The target is the antibiotic biosynthesis monooxygenase from Nitrososphaera.

Target sequence: MALADQLVEKRALLEGMVFVAIADIELKKGKEEEFKKWFLQSNRVLARQDGFIARKLLKSPNGSQHRIMVIMESKEAFAKMHTTSEHAKLHTEALAFMARPPKISAYDSVS

Starting antibody Fv, numbered sequentially along each chain: VH: QVQLVESGGGLVKPGGSLRLSCAASGFDSDIYTMTWIRQAPGQGLEWVSYITAFGVGKYYADSVKGRFTISRDNAKNSLFLQMNSLRVEDTAVYYCARGFWPFFPDVWGQGTTVTVSS VL: DIQMTQSPSSLSASVGDRVTITCRASQSIEKPLNWYQQKPGKAPKLLIYAAKQLMSGVPSRFSGSGSGTDFTLTISSLQPEDFATYYCQQHPGKPPLTFGQGTRLEIK

Structure prediction before any mutation:
């Protein structure tokens, strides 16, 4: 598949209606770089889940706050992913980096 | 801030029914696994039921299958447990709890007491 | 199903003592193991998640360790407010949720 065709497919997927979950996280002091490496590897595992679109680690411009954004094709796909053993294992690994449980909110796209 | 408050416990005869409620505040309960856990007098913690995000899955302990039904009401940010065909061994304090990510109860209510006796 | 066996079932100790409570899984577990504290008449409170991670606000005298089948909760210097019942808990990624039987820690 030519590169241009791959880019068109990715744009079309993101232009459809999606479900977005946002996790507000607090990383343990000194764990940011190790967490970023873990996060990139964990995305490769999650990319195999039905309905997975993308997952991004965000940092506020002032550097004080981190968030994880998860984009799924539907809320049903999101809920199903959270029942798998693979996801439970990744959650366990992620918790080792966090000072407290994440706070989660969710959104349907409206455009 | 994050808080869970159970209600609906009481005294009931064997074979009777009760409906427990759990009101959540400070978070959107629909995106979490919500869980009922009970504790009989002088006994340990026993999982009863949980409902996954958006109600996709509902699961029950063998001891309550067919008698108890878990549900949620998004408009009220509330969790419910309908308990039918109650037995003496269902006597317990019933806690609702939020799943820390989907499977780890991290926030608990104070519980509501159910007593099943003749 | 994975069974969680705690030992001891009860324990008497004095303020200042080092206390160790163990939890054994019937199979090696890949899922996090949690520890809860429950005081009489109160709901359980999550102390430790993912075997060794302290919840915010939990005193540093509490620690968790272990992997595979054997896990330990340690209180390095027991305080009066630590007399409670302790439960381990794990989730195998599907139902049921499994708690250990509990360990009652009493004042000597």
């Amino acid at each position: 598949m030519a590169l241009a065709d791959q880019l068109v497919e990715k744009r079309a997927l993101l232009e459809g209606m999606v479900f977005v979950a946002i996790a507000d996280i607090e990383l343990k002091k000194g764990k940011e770089e190790e967490f970023k490496k873990w996060f990139l590897q964990s995305n490769r595992v999650l990319a195999r889940q039905d309905g997975f679109i993308a997952r991004k680690l965000l940092k506020s411009p002032n550097g004080s706050q981190h968030r994880i954004m998860v984009i799924m094709e539907s809320k049903e796909a999101f809920a199903k992913m959270h029942t798998t053993s693979e996801h439970a294992k990744l959650h366990t690994e992620a918790l080792a980096f966090m000072a407290r449980p994440p706070k989660i909110s969710a959104y349907d796209s409206v455009s | 801030q994050v808080q869970l408050v159970e209600s609906g416990g009481g005294l009931v005869k064997p074979g009777g029914s009760l409906r427990l409620s759990c009101a959540a505040s400070g978070f959107d309960s629909d995106i979490y696994t919500m869980t009922w856990i009970r504790q009989a007098p002088g006994q340990g913690l026993e999982w009863v039921s949980y409902i996954t995000a958006f109600g996709v899955g509902k699961y029950y302990a063998d001891s309550v299958k067919g008698r108890f039904t878990i549900s949620r009401d998004n408009a009220k940010n509330s969790l419910f447990l309908q308990m039918n065909s109650l037995r003496v061994e269902d006597t317990a304090v019933y806690y609702c709890a939020r799943g820390f990510w989907p499977f780890f109860p991290d926030v608990w209510g104070q519980g509501t007491t159910v007593t099943v006796s003749s | 199903d994975i069974q969680m066996t705690q030992s001891p079932s009860s324990l008497s100790a004095s303020v200042g003592d080092r206390v160790t409570i163990t939890c054994r899984a019937s199979q090696s577990i890949e899922k996090p193991l949690n520890w809860y504290q429950q005081k009489p008449g109160k709901a359980p409170k999550l102390l430790i998640y993912a075997a060794k991670q302290l919840m915010s606000g939990v005193p540093s005298r509490f620690s968790g360790s272990g992997s595979g089948t054997d896990f330990t909760l340690t209180i390095s210097s027991l305080q009066p407010e630590d007399f409670a019942t302790y439960y381990c808990q794990q989730h195998p990624g599907k139902p049921p949720l499994t708690f250990g039987q509990g360990t009652r820690l009493e004042i000597k």

All structures and binding changes here come from computation, not from measurements at the bench.

Heavy-chain Thr52→Ser, in CDR-H2, is a predicted loss for binding. The mutation keeps the hydroxyl and removes a methyl group. Neither this design nor the starting antibody is placed reliably on the target, so contacts cannot explain the result. The starting antibody remains the template, the best design so far and the one to which new mutations are added.

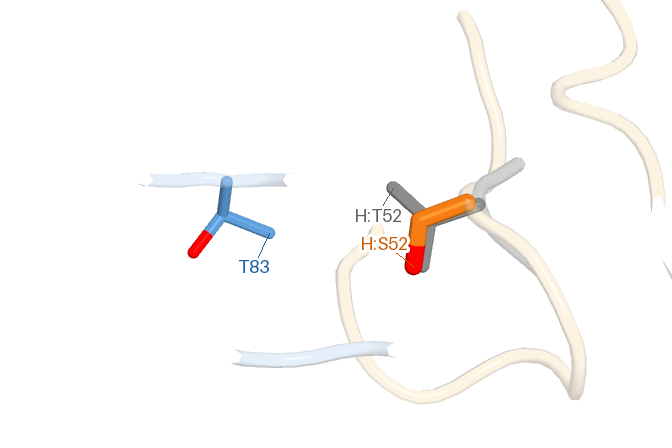
Heavy-chain Thr52→Ser, with the old side chain in gray, the new one in orange and target Thr83 in blue. The close-ups each come from a single predicted structure, whose polar contacts are dashed; the text counts only contacts that most of the models share.

With heavy-chain Trp101→Tyr in CDR-H3 and light-chain Gly93→Asn in CDR-L3, predicted binding worsens. One mutation shrinks an aromatic side chain, and the other restricts a flexible piece of backbone. The binding mode is uncertain before and after, and neither mutation can be blamed alone.

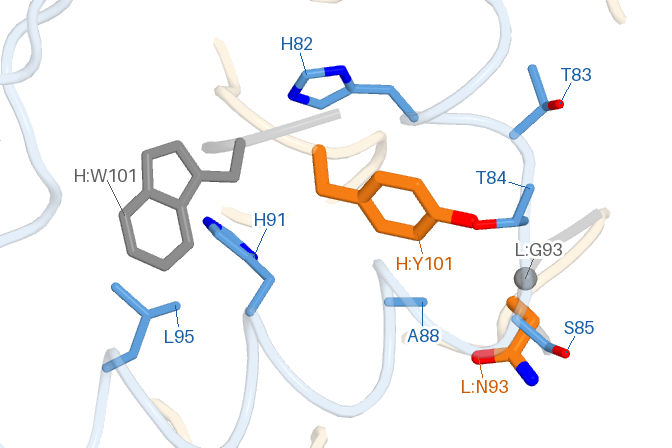
Heavy-chain Trp101→Tyr and light-chain Gly93→Asn, with target His82, Ser85, Ala88, His91 and Leu95.

If the binder takes on heavy-chain Ile31→Thr in CDR-H1 and heavy-chain Phe100→Tyr in CDR-H3, its engagement with the target is expected to be impaired. Both mutations put a hydroxyl at a nonpolar position. Burying a hydroxyl without a partner is generally costly, but the modelled complex is too uncertain to show whether that happens here.

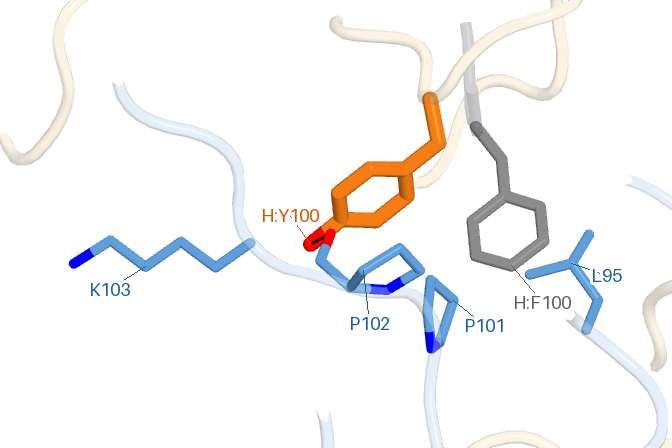
Heavy-chain Phe100→Tyr, with target Leu95, Pro101, Pro102 and Lys103.

Where heavy-chain Phe100→Tyr is paired with heavy-chain Phe104→Asp, computed affinity slips. CDR-H3 gains a hydroxyl and trades an aromatic ring for a negative charge. Lost hydrophobic surface is a possible cause, though there are no trustworthy contacts to check it against.

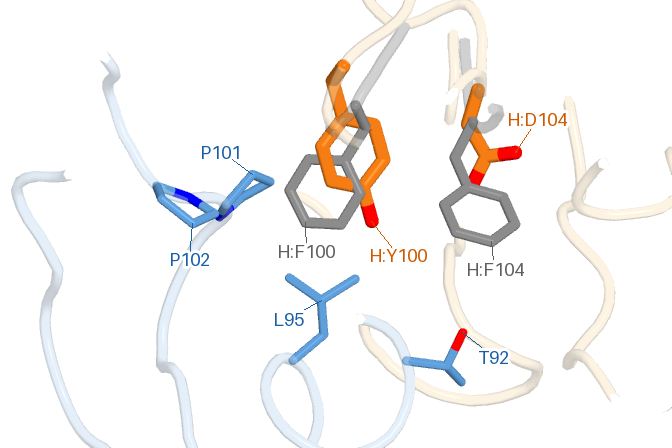
Heavy-chain Phe100→Tyr and Phe104→Asp, with target Thr92, Leu95, Pro101 and Pro102.

It would seem that heavy-chain Phe54→Asn in CDR-H2, together with light-chain Ser56→Phe in CDR-L2, leaves predicted affinity lower. This design removes a ring from one loop and adds one to another. It finds no settled position on the target, and the two effects cannot be separated.

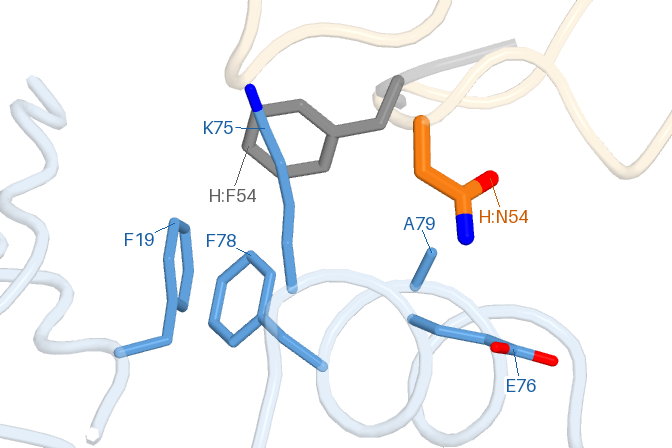
Heavy-chain Phe54→Asn, with target Phe19, Lys75, Glu76, Phe78 and Ala79.

Heavy-chain Phe54→Ser, combined with heavy-chain Phe103→Tyr in CDR-H3, is a computed loss for binding. Again a small polar residue replaces the CDR-H2 ring, and again a second mutation clouds the comparison. The placement stays too doubtful to read.

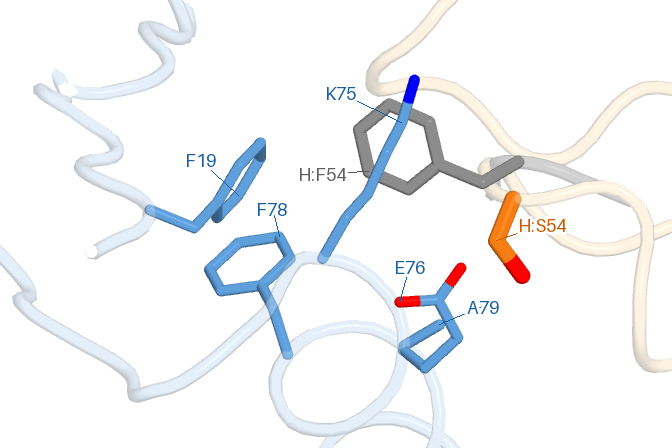
Heavy-chain Phe54→Ser, with target Phe19, Lys75, Glu76, Phe78 and Ala79.

Modelled binding with heavy-chain Phe54→Trp alone worsens. Tryptophan keeps the position aromatic while making it larger, which suggests that having a ring is not the only requirement. Size or shape may matter, although no dependable contacts confirm this.

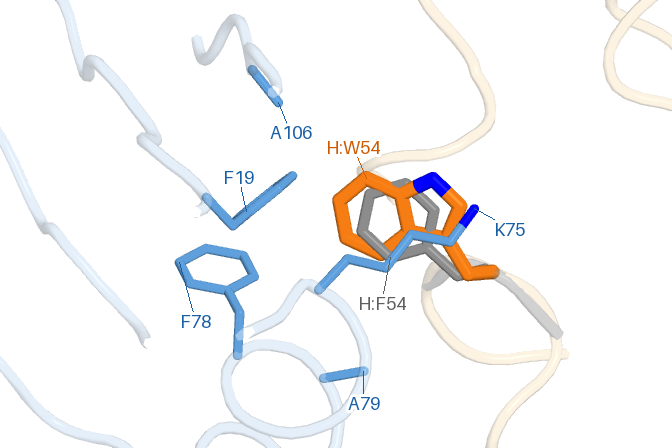
Heavy-chain Phe54→Trp, with target Phe19, Lys75, Phe78, Ala79 and Ala106.

If the binder takes on light-chain Tyr49→Met, its engagement is predicted to be impaired. This framework position borders CDR-L2, and methionine replaces its flat ring and hydroxyl with a flexible chain. With the complex unresolved in both designs, it is unclear which feature is missed.

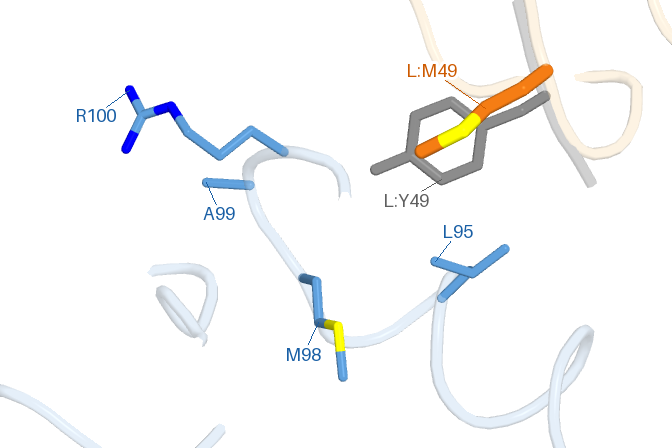
Light-chain Tyr49→Met, with target Leu95, Met98, Ala99 and Arg100.

Where heavy-chain Phe100→Lys is made, the binder's expected affinity slips. A long, positively charged side chain replaces a nonpolar ring in CDR-H3. This single mutation shows a predicted preference for phenylalanine over lysine, but offers no reliable geometry to explain it.

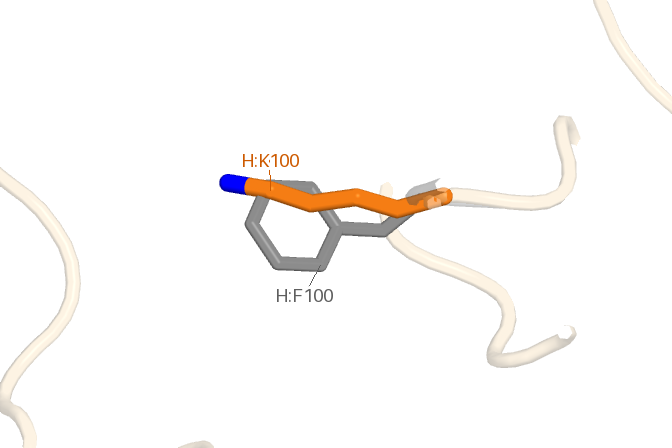
Heavy-chain Phe100→Lys, with the old binder laid onto the new pose and no target residue near enough to draw.

Heavy-chain Phe54→Ser with light-chain Tyr49→Arg appears to leave computed affinity lower. Two aromatic side chains give way to a small polar one and a charged one. The antibody's position is still uncertain, so the cause stays open and the starting sequence remains the template.

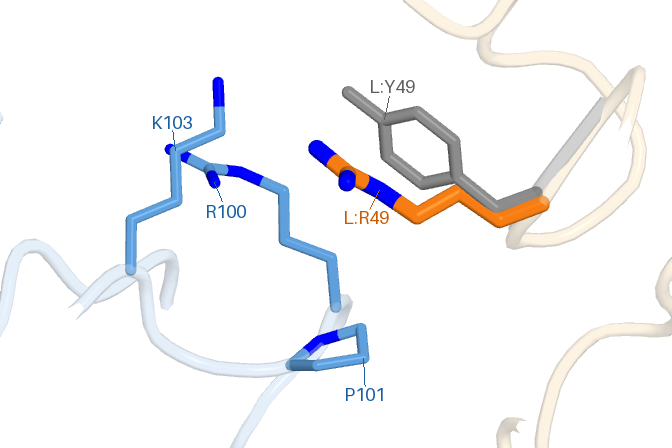
Light-chain Tyr49→Arg, with the old binder laid onto the new pose beside target Arg100, Pro101 and Lys103.

Light-chain Pro32→Ser in CDR-L1, together with light-chain Pro92→Leu in CDR-L3, is a predicted gain for binding. Unlike the template, this design sits definitely enough for its contacts to be read. Light-chain Ser32 forms a hydrogen bond with target Thr92, and light-chain Leu92 grazes target Ser85 and Ala88, all on a helical surface.

Proline restricts the backbone and lacks an amide hydrogen, so replacing it may let one or both loops adapt to that surface. The gain cannot be assigned to either mutation, and both pass into the new template.

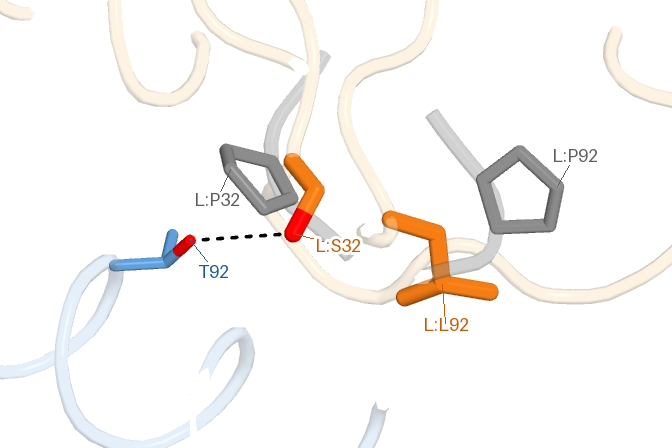
Light-chain Pro32→Ser and Pro92→Leu, with target Thr92.

With light-chain Glu30→Ser in CDR-L1 and light-chain His91→Tyr in CDR-L3, predicted binding improves greatly. In the template, the glutamate lies against target Lys89 and forms a salt bridge with it, whereas the serine only brushes that lysine. The histidine rests on target Thr92, and the longer tyrosine makes a hydrogen bond to it.

The wider interface shifts too. Heavy-chain Tyr59 now meets target Thr83, light-chain Ala50 meets target Leu95, and light-chain Leu92 settles against target Ser85. Heavy-chain Tyr32 loses its packing on target Ile104 and its hydrogen bond to that residue's backbone, while light-chain Tyr49 loses a hydrogen bond to the backbone of target Met98.

A closer fit along the helix plausibly outweighs these losses, since salt bridges exposed to water often contribute little. The credit belongs to the pair, and both mutations join the template.

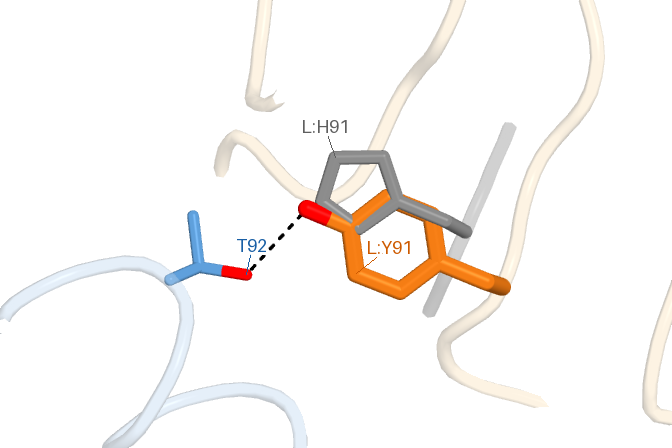
Light-chain His91→Tyr, with target Thr92.

If the binder takes on light-chain Tyr91→Pro, its engagement is expected to be severely impaired. The hydrogen bond to target Thr92 disappears, and proline makes no lasting contact in its place. Packing is also lost between heavy-chain Tyr59 and target Thr83, and between light-chain Ala50 and target Leu95, although light-chain Gln53 gains contact with target Ala96.

This design isolates the position and shows that it matters. Because proline may also bend the loop, the whole loss cannot be charged to the hydrogen bond. The template keeps its tyrosine.

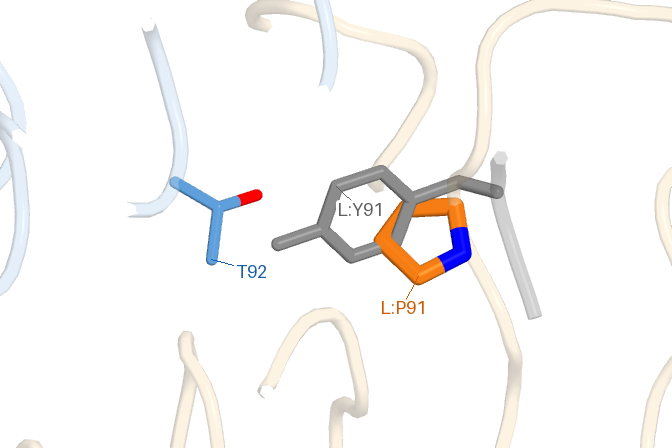
Light-chain Tyr91→Pro, with target Thr92.

Where heavy-chain Trp101→Tyr and Pro102→Thr are made in CDR-H3, modelled affinity slips. The tryptophan spans target Phe78, His82, His91 and Ile104, and of these the smaller tyrosine keeps only His82 and Ile104. The threonine reaches target Ala88, where the proline has no persistent contact. Light-chain Gln53 picks up target Ala96, and heavy-chain Tyr59 leaves target Thr83.

The broad indole ring probably covers this aromatic and aliphatic patch better than a phenol can, though the neighboring mutation may share the blame. Neither is kept.

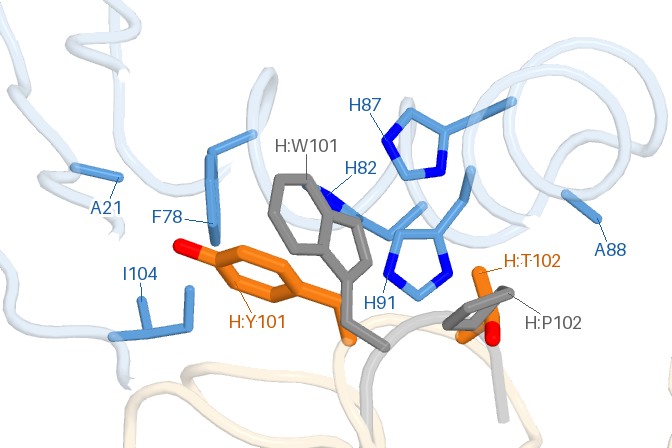
Heavy-chain Trp101→Tyr and Pro102→Thr, with target Phe78, His82, Ala88, His91 and Ile104.

It would seem that light-chain Ser32→Ala leaves predicted affinity higher. Removing the hydroxyl ends the serine's hydrogen bond to target Thr92, and alanine makes only glancing contact there. Heavy-chain Tyr59 and Phe104 also lose their packing on target Thr83 and Leu95, respectively.

These contacts do not explain the gain. One possibility is that the serine's bond does not repay the cost of stripping water from its hydroxyl, given that light-chain Tyr91 already partners the same threonine. The alanine is carried into the template.

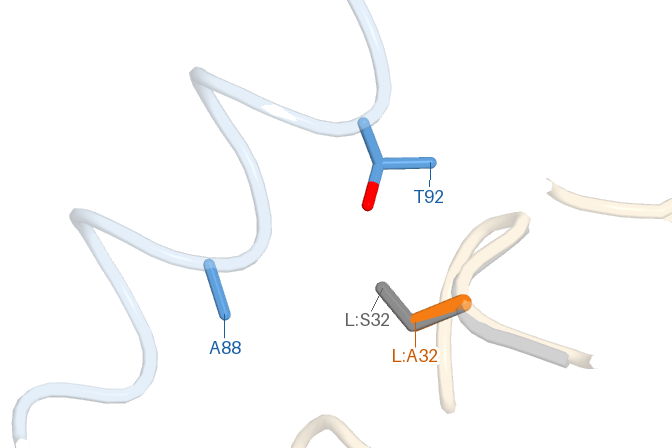
Light-chain Ser32→Ala, with target Ala88 and Thr92.

Heavy-chain Ile31→His with heavy-chain Phe100→Thr is a computed loss for binding. In the template, both residues press against target Ile104, on a strand. The histidine only skims target Ile104, Ser105 and Ala106, and the threonine holds no stable contact.

New packing of heavy-chain Phe54 on target Ala106 and heavy-chain Tyr59 on target Thr83 does not make up the difference. The target's isoleucine likely prefers substantial nonpolar neighbors, a reading consistent with the earlier polar replacements at these positions. The template is unchanged.

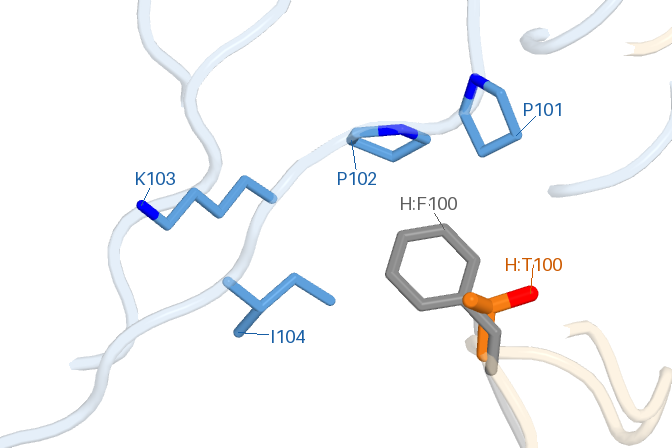
Heavy-chain Phe100→Thr, with target Pro101, Pro102, Lys103 and Ile104.

With heavy-chain Pro102→Ser and light-chain Tyr91→Leu, predicted binding worsens sharply. In the current template, the proline lies against target His91 and Leu95. The serine instead hydrogen-bonds to target His87 and contacts target Ala88 and His91. The leucine cannot reproduce the tyrosine's hydrogen bond and scarcely reaches target Ala88 and Thr92.

Elsewhere, heavy-chain Ile31 gains packing on target Ala106, light-chain Ala32 closes on target Thr92, and light-chain Tyr49 regains its bond to the backbone of target Met98. Light-chain Ala50, however, loses target Leu95. The missing tyrosine and the reduced cover of that target leucine are plausible causes, echoing light-chain Tyr91→Pro, but this design does not separate its two mutations. Both are dropped.

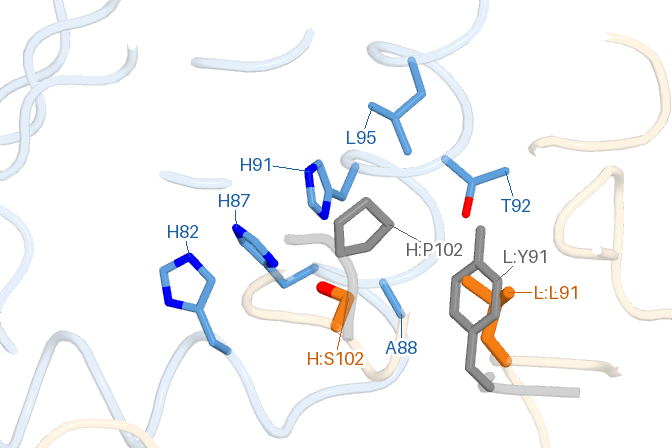
Heavy-chain Pro102→Ser and light-chain Tyr91→Leu, with target His87, Ala88, His91, Thr92 and Leu95.

The best design overall is the template produced by light-chain Ser32→Ala. Relative to the start, it carries light-chain Glu30→Ser, Pro32→Ala, His91→Tyr and Pro92→Leu, with the heavy chain unchanged. It is predicted to bind far better than the starting antibody, through a confidently modelled interface.

Final sequence: VH: QVQLVESGGGLVKPGGSLRLSCAASGFDSDIYTMTWIRQAPGQGLEWVSYITAFGVGKYYADSVKGRFTISRDNAKNSLFLQMNSLRVEDTAVYYCARGFWPFFPDVWGQGTTVTVSS VL: DIQMTQSPSSLSASVGDRVTITCRASQSISKALNWYQQKPGKAPKLLIYAAKQLMSGVPSRFSGSGSGTDFTLTISSLQPEDFATYYCQQYLGKPPLTFGQGTRLEIK

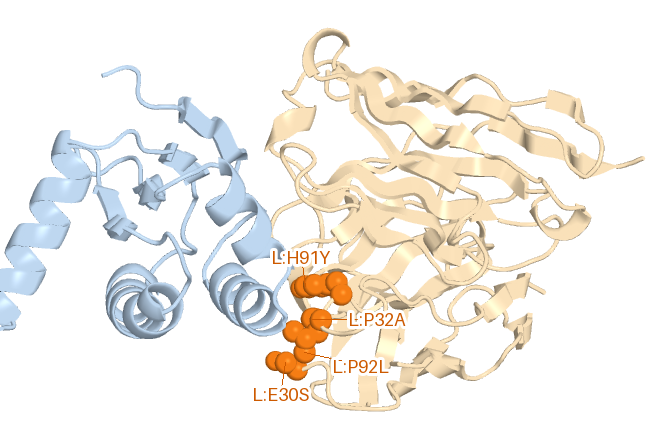
The whole final complex, with the target in pale blue, the binder in pale orange and the side chains that differ from the start as orange spheres.

Against this target, the predictions favor a light chain fitted to the helical surface from target Ser85 to Leu95. Light-chain Tyr91 supplies a long aromatic side chain and a hydrogen bond to target Thr92. Light-chain Leu92 lays a nonpolar side chain across target Ser85, Ala88 and Lys89, while its backbone bonds to that serine. Light-chain position 32 does best with a small nonpolar alanine, and position 30 can give up its salt bridge, at least alongside the tyrosine. Nearby, light-chain Tyr49 covers target Leu95 and Pro101, light-chain Ala50 adds to the packing on that leucine, and light-chain Gln53 hydrogen-bonds to target Lys28.

From the heavy chain, the predictions favor the existing aromatic and nonpolar surface. Heavy-chain Trp101 bridges target His82, His91 and Ile104, with a hydrogen bond to the first. Heavy-chain Ile31 and Phe100 also pack against target Ile104, and heavy-chain Pro102 rests on target His91 and Leu95. Heavy-chain Phe54 meets target Phe19 and Lys75, while heavy-chain Val56, which is never varied, meets target Glu76 and Ala79.

The predictions disfavor proline at light-chain position 91, methionine at light-chain position 49, tryptophan at heavy-chain position 54 and lysine at heavy-chain position 100. With less certainty, because the evidence comes from paired mutations, they also argue against leucine at light-chain position 91, against keeping prolines at both light-chain positions 32 and 92, and against making the heavy chain's nonpolar contact residues smaller or more polar.